The surface our binder covers is mostly helix, with a short stretch of loop, and it mixes hydrophobic side chains with charged ones. It belongs to a UPF0033 domain-containing protein from Actinomycetes, and the binder is a nanobody. Every structure here is a prediction, and every gain or loss in binding is a model's judgement of that structure, with nothing measured.

Here is the target: MGGRRAVTTVDARGLRCPAPVIRLARAAADAPPGTELTVLATDPAAVHDVPAWARMRGHEMVSATEQDGVHSLTVRTHA

And here is the starting nanobody: QVQLQESGGGLVQAGGSLRLSCAASGNTSSLSITGWYRQAPGKEREFVAGIFRSYSELADSVKGRFTISRDNAKNTVYLQMNSLKPEDTAVYYCAADGRYGGFLYWGQGTQVTVSS

Here is the predicted structure of the unmutated complex.
Amino acid sequence: MGGRRAVTTVDARGLRCPAPVIRLARAAADAPPGTELTVLATDPAAVHDVPAWARMRGHEMVSATEQDGVHSLTVRTHA
Amino acid sequence: QVQLQESGGGLVQAGGSLRLSCAASGNTSSLSITGWYRQAPGKEREFVAGIFRSYSELADSVKGRFTISRDNAKNTVYLQMNSLKPEDTAVYYCAADGRYGGFLYWGQGTQVTVSS
């Protein structure tokens, strides 16, 4: 994991596709390059949708974890 | 297994409009996101617009001038480019993401040239 910069968490639990991606994308639009953003999602579609969105925008997928039905999907914004 | 074909590029005077099309064929049911990118000579390729289900996103440099839309019956995504500027001159590429493939399929590109 290494040292962490401040991580902004975007809550999208209980929301259906495409809402988790929309919330993450809005947060990313306001973030400087190199910002780590984590979206919390319960819709399993987010597991595939967030990485696809990150590839589209050139962002880096940092991690994807799951606990108790909640997916934590972390991206790092591109410069 | 997916093929993307761009069309609609060309030479246009500043202030003019062009509509680019990206037609997808093959196993298109696996696609999730379709986007437009551009690359001017000597520059890095940059994101222009993307469409994902009912969600769409435009780069800041083209907001208010470009729109993106999809015709699901034709498996075609469009980029409507209005109020074109010489700085929009580039090769425009269509790209689409396979939902389970983890990579982008790319078209061959179409040249857009905006003269002053």
């Amino acid at each position: 994991m290494g040292g962490r910069r401040a991580v902004t968490t975007v809550d999208a639990r209980g929301l259906r596709c495409p809402a988790p991606v929309i919330r993450l994308a809005r947060a990313a639009a306001d973030a400087p390059p190199g910002t780590e953003l984590t979206v919390l999602a319960t819709d399993p579609a987010a597991v595939h949708d967030v990485p696809a969105w990150a590839r589209m925008r050139g962002h880096e997928m940092v991690s994807a974890t799951e606990q108790d039905g909640v997916h934590s999907l972390t991206v790092r914004t591109h410069a | 297994q997916v093929q993307l074909q761009e069309s609609g590029g060309g030479l246009v005077q500043a202030g003019g409009s062009l509509r680019l099309s990206c037609a997808a064929s093959g196993n298109t049911s696996s696609l999730s996101i379709t986007g437009w990118y551009r690359q001017a000579p000597g520059k890095e390729r940059e994101f222009v617009a993307g469409i994902f289900r009912s969600y769409s996103e435009l780069a800041d440099s083209v907001k208010g001038r470009f729109t993106i839309s999809r015709d699901n019956a034709k498996n075609t995504v469009y980029l409507q480019m209005n109020s074109l500027k010489p700085e929009d001159t580039a090769v425009y590429y269509c790209a689409a993401d396979g939902r389970y493939g983890g990579f982008l399929y790319w078209g061959q590109g179409t040249q857009v040239t905006v003269s002053s």

Numbering runs sequentially along each chain, with no antibody scheme. At the start, the nanobody's CDR2 loop lies across target residues Cys17, Val21, Ile22, Asp49, Trp53 and Arg57. CDR3 reaches target Arg55, while framework Tyr37 and Phe47 meet target Met56.

We begin with R99Q in CDR3, where the arginine has no stable partner on the target. The change is predicted to be neutral. Glutamine rests against target His48, apparently adding little, and we keep the starting design.

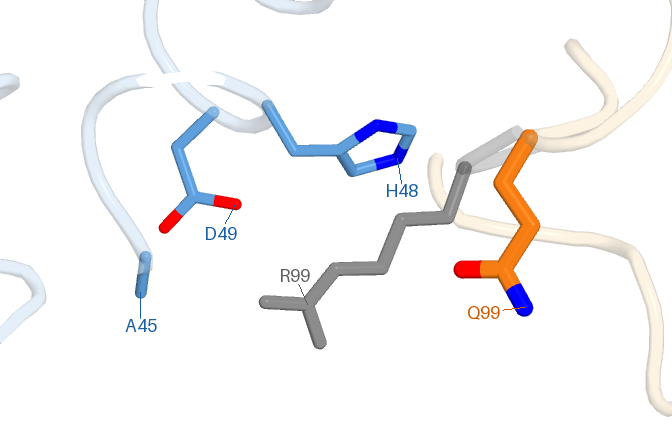
R99Q near target Ala45, His48 and Asp49, with the old side chain gray, the new one orange and target residues blue. These views use one predicted model apiece and draw its polar contacts as dashes; the text goes by what most predictions agree on, which may be fewer bonds.

Next is L104F, at a CDR3 leucine that also makes no lasting contact. It is predicted to be tolerated, without gain. Phenylalanine finds no partner either, so the extra bulk probably goes unused.

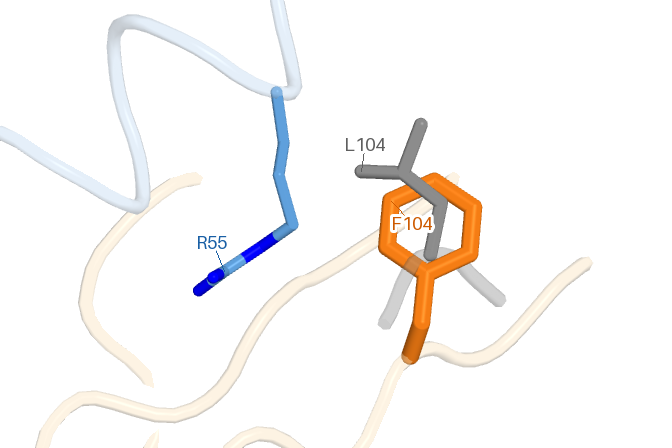
L104F beside target Arg55.

Now we pair S32D in CDR1 with Y100F in CDR3. The serine grazes target Ala52, and the tyrosine grazes target His48. The modelled interface is essentially unchanged. Aspartate still skims Ala52 and phenylalanine brushes target Arg55, so both seem peripheral.

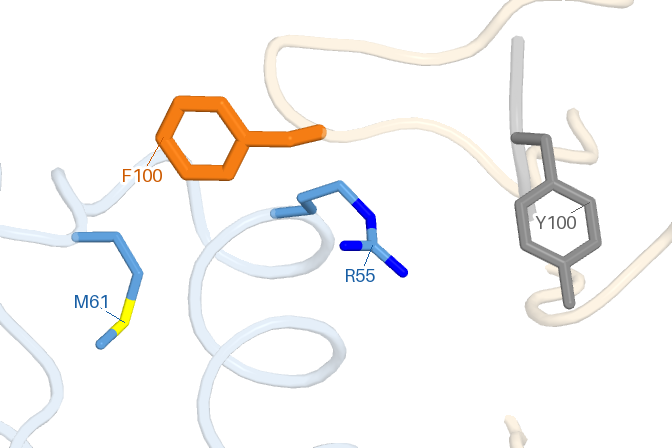
Y100F with target Arg55 and Met61, the old binder overlaid on the new pose.

The following candidate combines I33N and E57Q. Ile33, in CDR1, leans on target Met56. Glu57, in CDR2, hydrogen-bonds to target Trp53 and lies along target Arg57, forming a salt bridge with it. This candidate is expected to be a weaker binder. It cannot be placed reliably on the target, so we have no new contacts to read and cannot divide the blame.

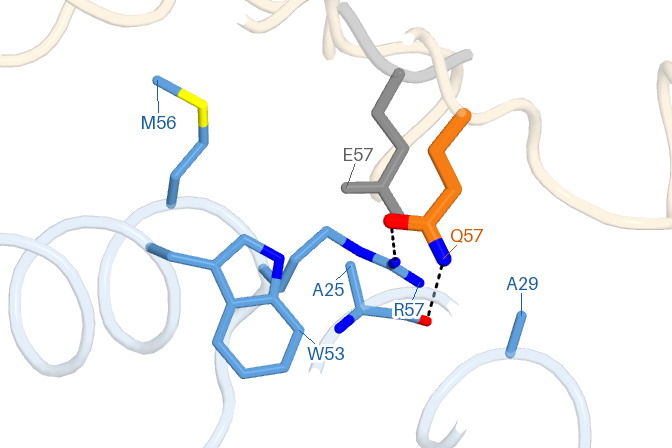
E57Q among target Trp53, Met56 and Arg57.

What about E57Q alone, at that same glutamate linking target Trp53 and Arg57? It is predicted to be deleterious, and the placement is again uncertain. Glutamine has nearly the same shape but no charge, which suggests that the salt bridge helps anchor the nanobody.

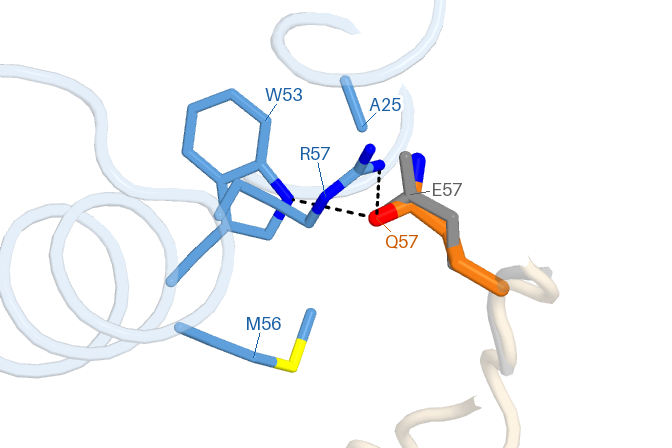
E57Q with target Ala25, Trp53, Met56 and Arg57.

Then come R53L and D97Y. Arg53, in CDR2, touches target Cys17 and pairs with target Asp49, while Asp97, in CDR3, pairs with target Arg55. Together the changes are predicted to be neutral. Leucine meets target Pro18, tyrosine lies against target Arg55 and Met56, and the nanobody's Arg99 takes over the salt bridge to Asp49. These replacements may offset the lost charge pairs.

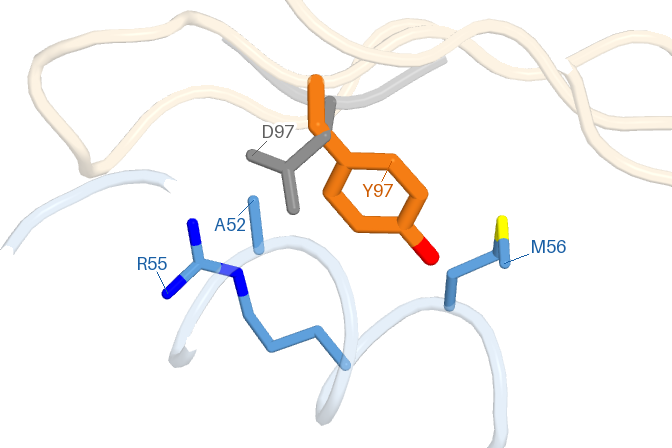
D97Y near target Ala52, Arg55 and Met56.

With F52L we alter a CDR2 ring that sits against target Val21 and Asp49. The candidate is predicted to bind more tightly. Leucine keeps both contacts, and the nanobody's Ser32 gains a hydrogen bond to Asp49. A smaller, flexible hydrophobic side chain may simply fit this spot better. This becomes the best design so far.

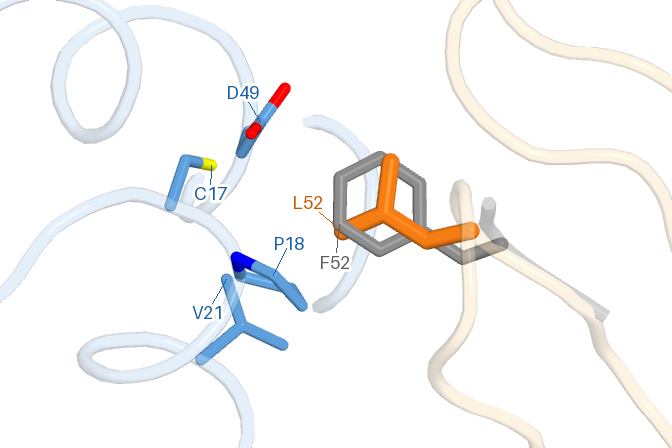
F52L among target Cys17, Pro18, Val21 and Asp49.

On that background we try G35N and Y55H. Gly35, in CDR1, has no regular contact, whereas Tyr55, in CDR2, covers target Pro18, Val21, Ile22 and Ala25. The modelled interface deteriorates sharply, and no trustworthy pose emerges. Histidine may suit that hydrophobic patch poorly, or asparagine may crowd the glycine's site.

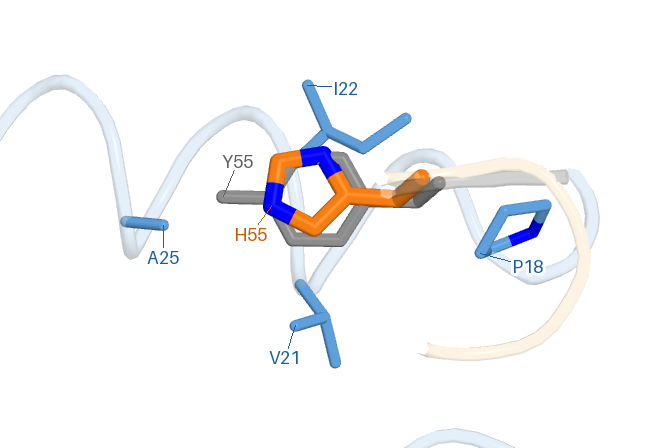
Y55H facing target Pro18, Val21, Ile22 and Ala25.

G35V changes only that glycine, which has no target partner. It is predicted to be damaging. Valine reaches target Met56, but the hydrogen bond from the nanobody's Ser32 to target Asp49 disappears. Perhaps a side chain here nudges the partners out of register.

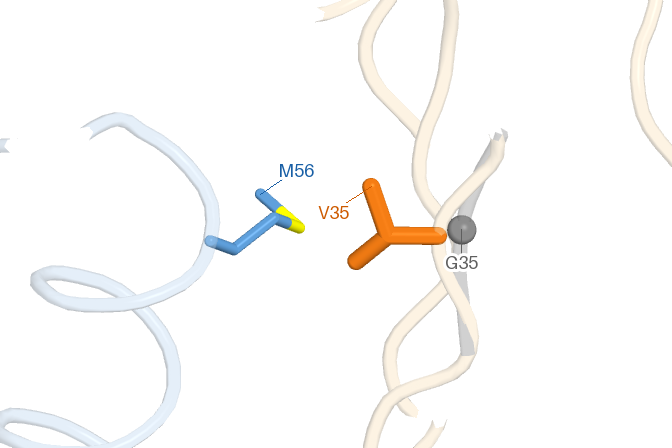
G35V next to target Met56.

We turn to G98R and G101E, at two CDR3 glycines that just brush target Arg55. The pair is predicted to be beneficial. Neither new side chain holds on to the target, although the nanobody's Tyr100 settles against target His48 and Ser32 loses its bond to target Asp49. The effect may come through the loop's shape, since replacing glycines restricts a backbone. We carry both changes forward.

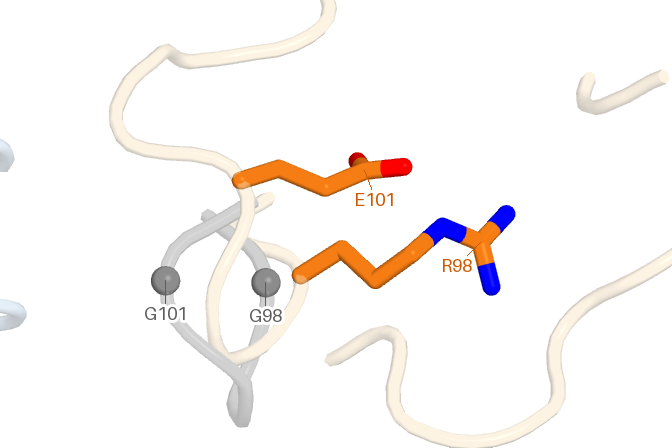
G101E and G98R, the old binder overlaid on the new pose, with no target residue close enough to draw.

Staying in CDR3, we make Y100K and F103Y. Tyr100 now rests on target His48 and hydrogen-bonds to it, and Phe103 skims target Arg55. The modelled interface improves. Yet lysine has no lasting partner, the new tyrosine only skims Arg55, and the nanobody's Asp97 loses touch with target Ala52. The contacts do not explain the gain, but both changes join the best design so far.

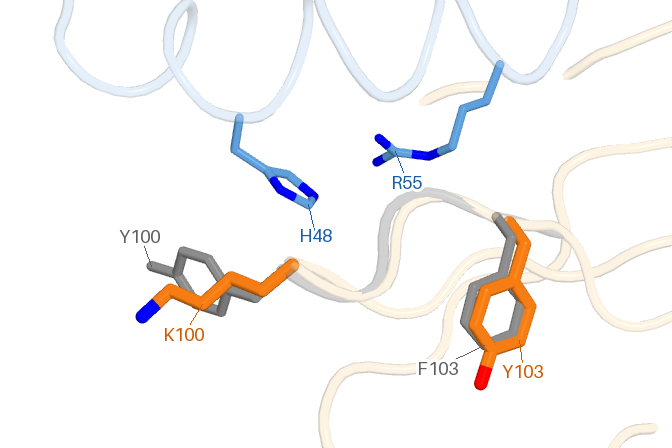
Y100K and F103Y with target His48 and Arg55.

Y103R replaces that new tyrosine at the fringe of target Arg55. The predicted effect is neutral. Arginine makes the same glancing contact, suggesting a permissive position, and tyrosine stays.

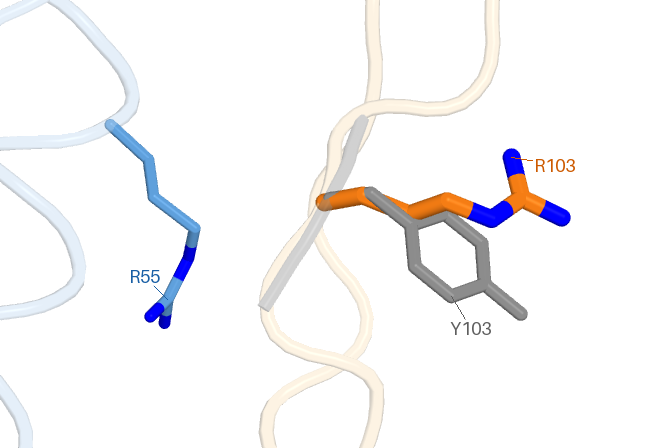
Y103R beside target Arg55.

Consider E57D with G102K. Glu57 still engages target Trp53 and Arg57, and Gly102, in CDR3, grazes target Arg55. This candidate is predicted to bind more weakly. Lysine also just grazes Arg55. Aspartate keeps the salt bridge but loses the hydrogen bond to Trp53, and the pose shifts. The nanobody's Tyr37 lets go of the target Met56 backbone and Leu52 leaves target Val21 and Trp53, while Ser32 and Ile33 gain contacts. Aspartate may be too short, though the lysine could contribute.

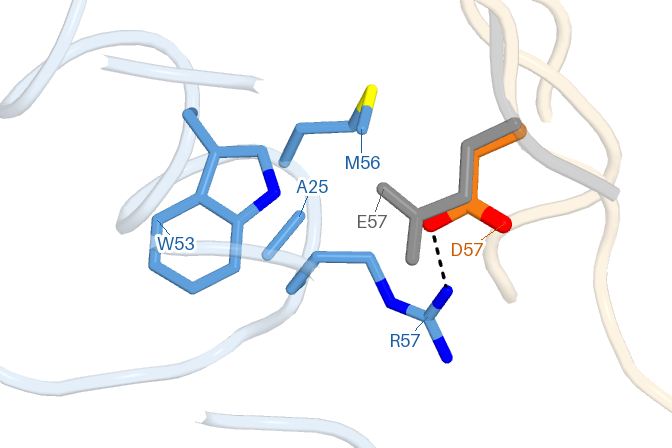
E57D near target Trp53, Met56 and Arg57.

R53E reverses the charge of the arginine that touches target Cys17 and pairs with target Asp49. We expect a much weaker binder. Glutamate contacts target Cys17 and Pro18, but the salt bridge is gone and the neighbouring nanobody contacts rearrange. The likely cause is an acid facing an acid, with nothing restoring the charge pair.

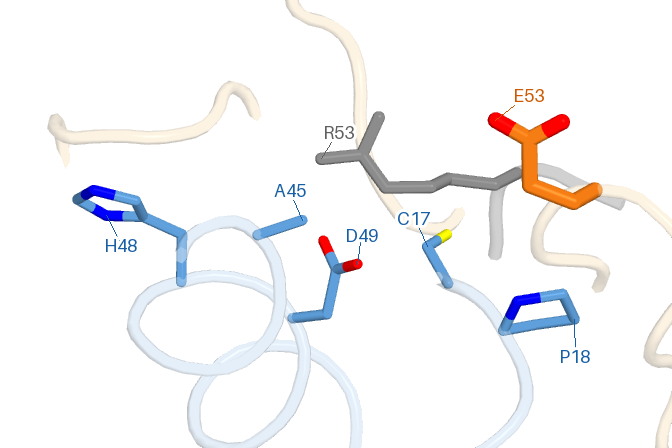
R53E near target Cys17, Pro18 and Asp49.

Next, Y55F accompanies G102K. The tyrosine covers the target's hydrophobic patch from Pro18 to Ala25, and the glycine brushes target Arg55. The combination is predicted to be deleterious. Phenylalanine covers the same patch and lysine stays marginal, but the nanobody's Arg53 and Asp97 fit less closely against their salt-bridge partners. The hydroxyl may matter, though it is not tested alone.

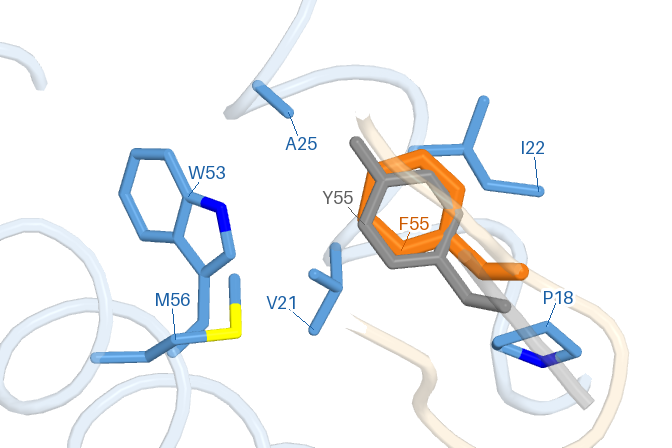
Y55F over target Pro18, Val21, Ile22 and Ala25.

Now G102K comes with R98D. Arg98 has no stable target contact, and Gly102 lies at the edge of target Arg55. The pair is predicted to be severely damaging. Aspartate skims Arg55, lysine presses against it, and the nanobody's Leu52 loses target Trp53 as Ile33 moves in. Like charges meeting, or a reshaped CDR3, could be responsible.

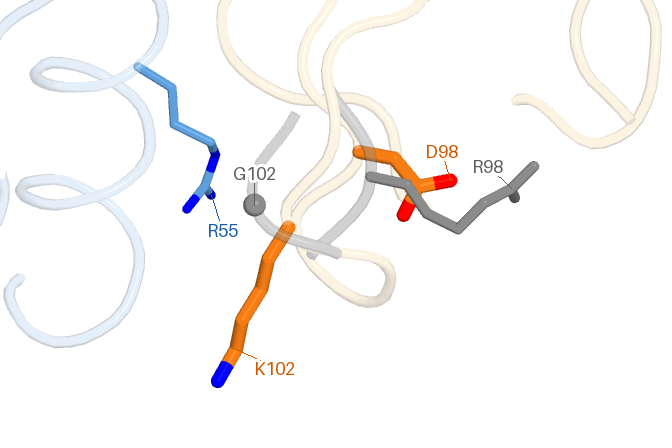
G102K and R98D around target Arg55.

D97W replaces the aspartate that lies against target Arg55 and forms a salt bridge with it. The modelled interface deteriorates greatly. Tryptophan still touches Arg55 but cannot pair with its charge, and the nanobody's Leu52 again yields target Trp53 to Ile33. Since tyrosine was tolerated here in a different background, bulk probably matters alongside the lost charge.

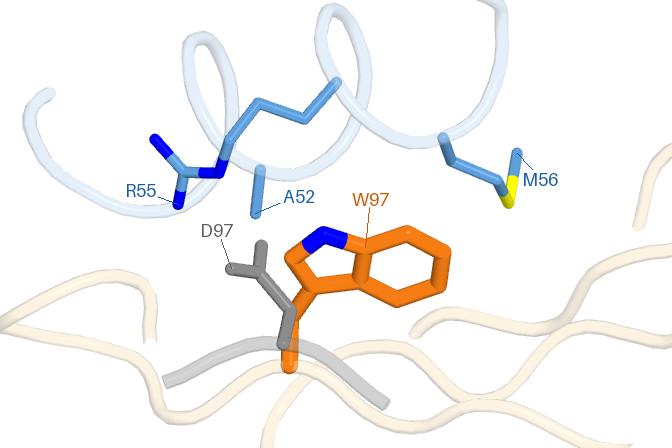
D97W near target Ala52, Arg55 and Met56.

We also combine I33A with G102K. Ile33 has no persistent contact in the best design so far, and Gly102 brushes target Arg55. The changes are predicted to be tolerated, with no advantage. Alanine meets target Ala52 and Met56, lysine remains marginal, and the backbone of the nanobody's Glu101 hydrogen-bonds to Arg55. So Lys102 need not be harmful, which hints that its earlier partners drove those predicted losses.

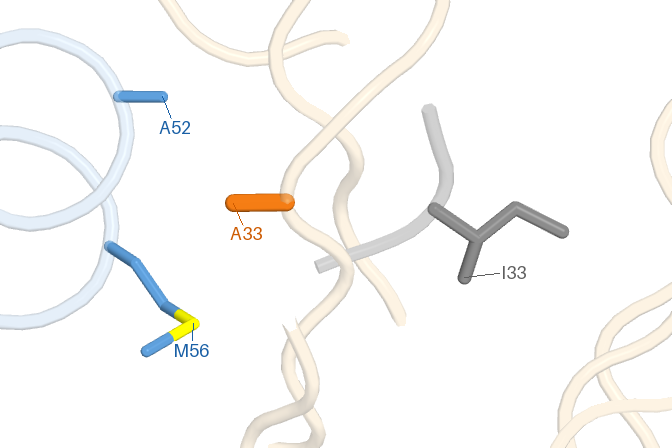
I33A with target Ala52 and Met56, the old binder overlaid on the new pose.

The best design overall carries F52L, G98R, Y100K, G101E and F103Y. It has a confidently modelled interface and is predicted to bind far more tightly than the start.

Its sequence is: QVQLQESGGGLVQAGGSLRLSCAASGNTSSLSITGWYRQAPGKEREFVAGILRSYSELADSVKGRFTISRDNAKNTVYLQMNSLKPEDTAVYYCAADRRKEGYLYWGQGTQVTVSS

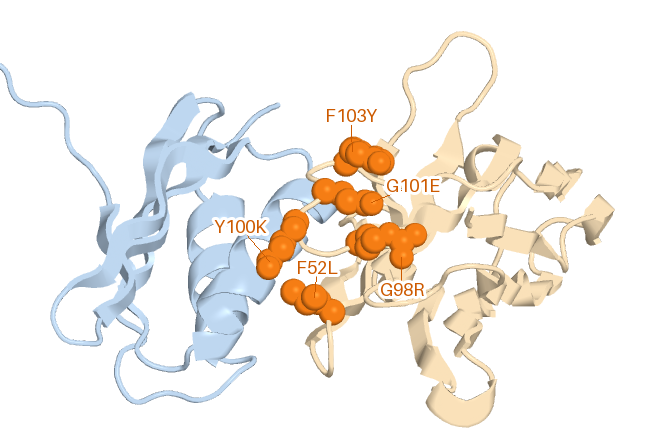
The final complex, with the target pale blue, the binder pale orange and the changed side chains as orange spheres.

So what does this target want? The predictions favor complementary charges at three nanobody positions: arginine at 53 for target Asp49, aspartate at 97 for target Arg55, and glutamate at 57, long enough to engage both target Arg57 and Trp53. For the hydrophobic surface, they favor leucine at 52 against target Val21 and Trp53, and tyrosine at 55 over target Pro18, Val21, Ile22 and Ala25. Framework Tyr37 and Phe47, never varied, meet the target's Met56 backbone and Arg57.

In CDR3 the predictions favor Arg98 with Glu101 and Lys100 with Tyr103, although none of these grips the target directly. They argue against neutralizing the acid at 57, and probably against shortening it. They also disfavor an acid at 53, tryptophan at 97, valine in place of Gly35, and giving up a salt bridge with nothing to compensate.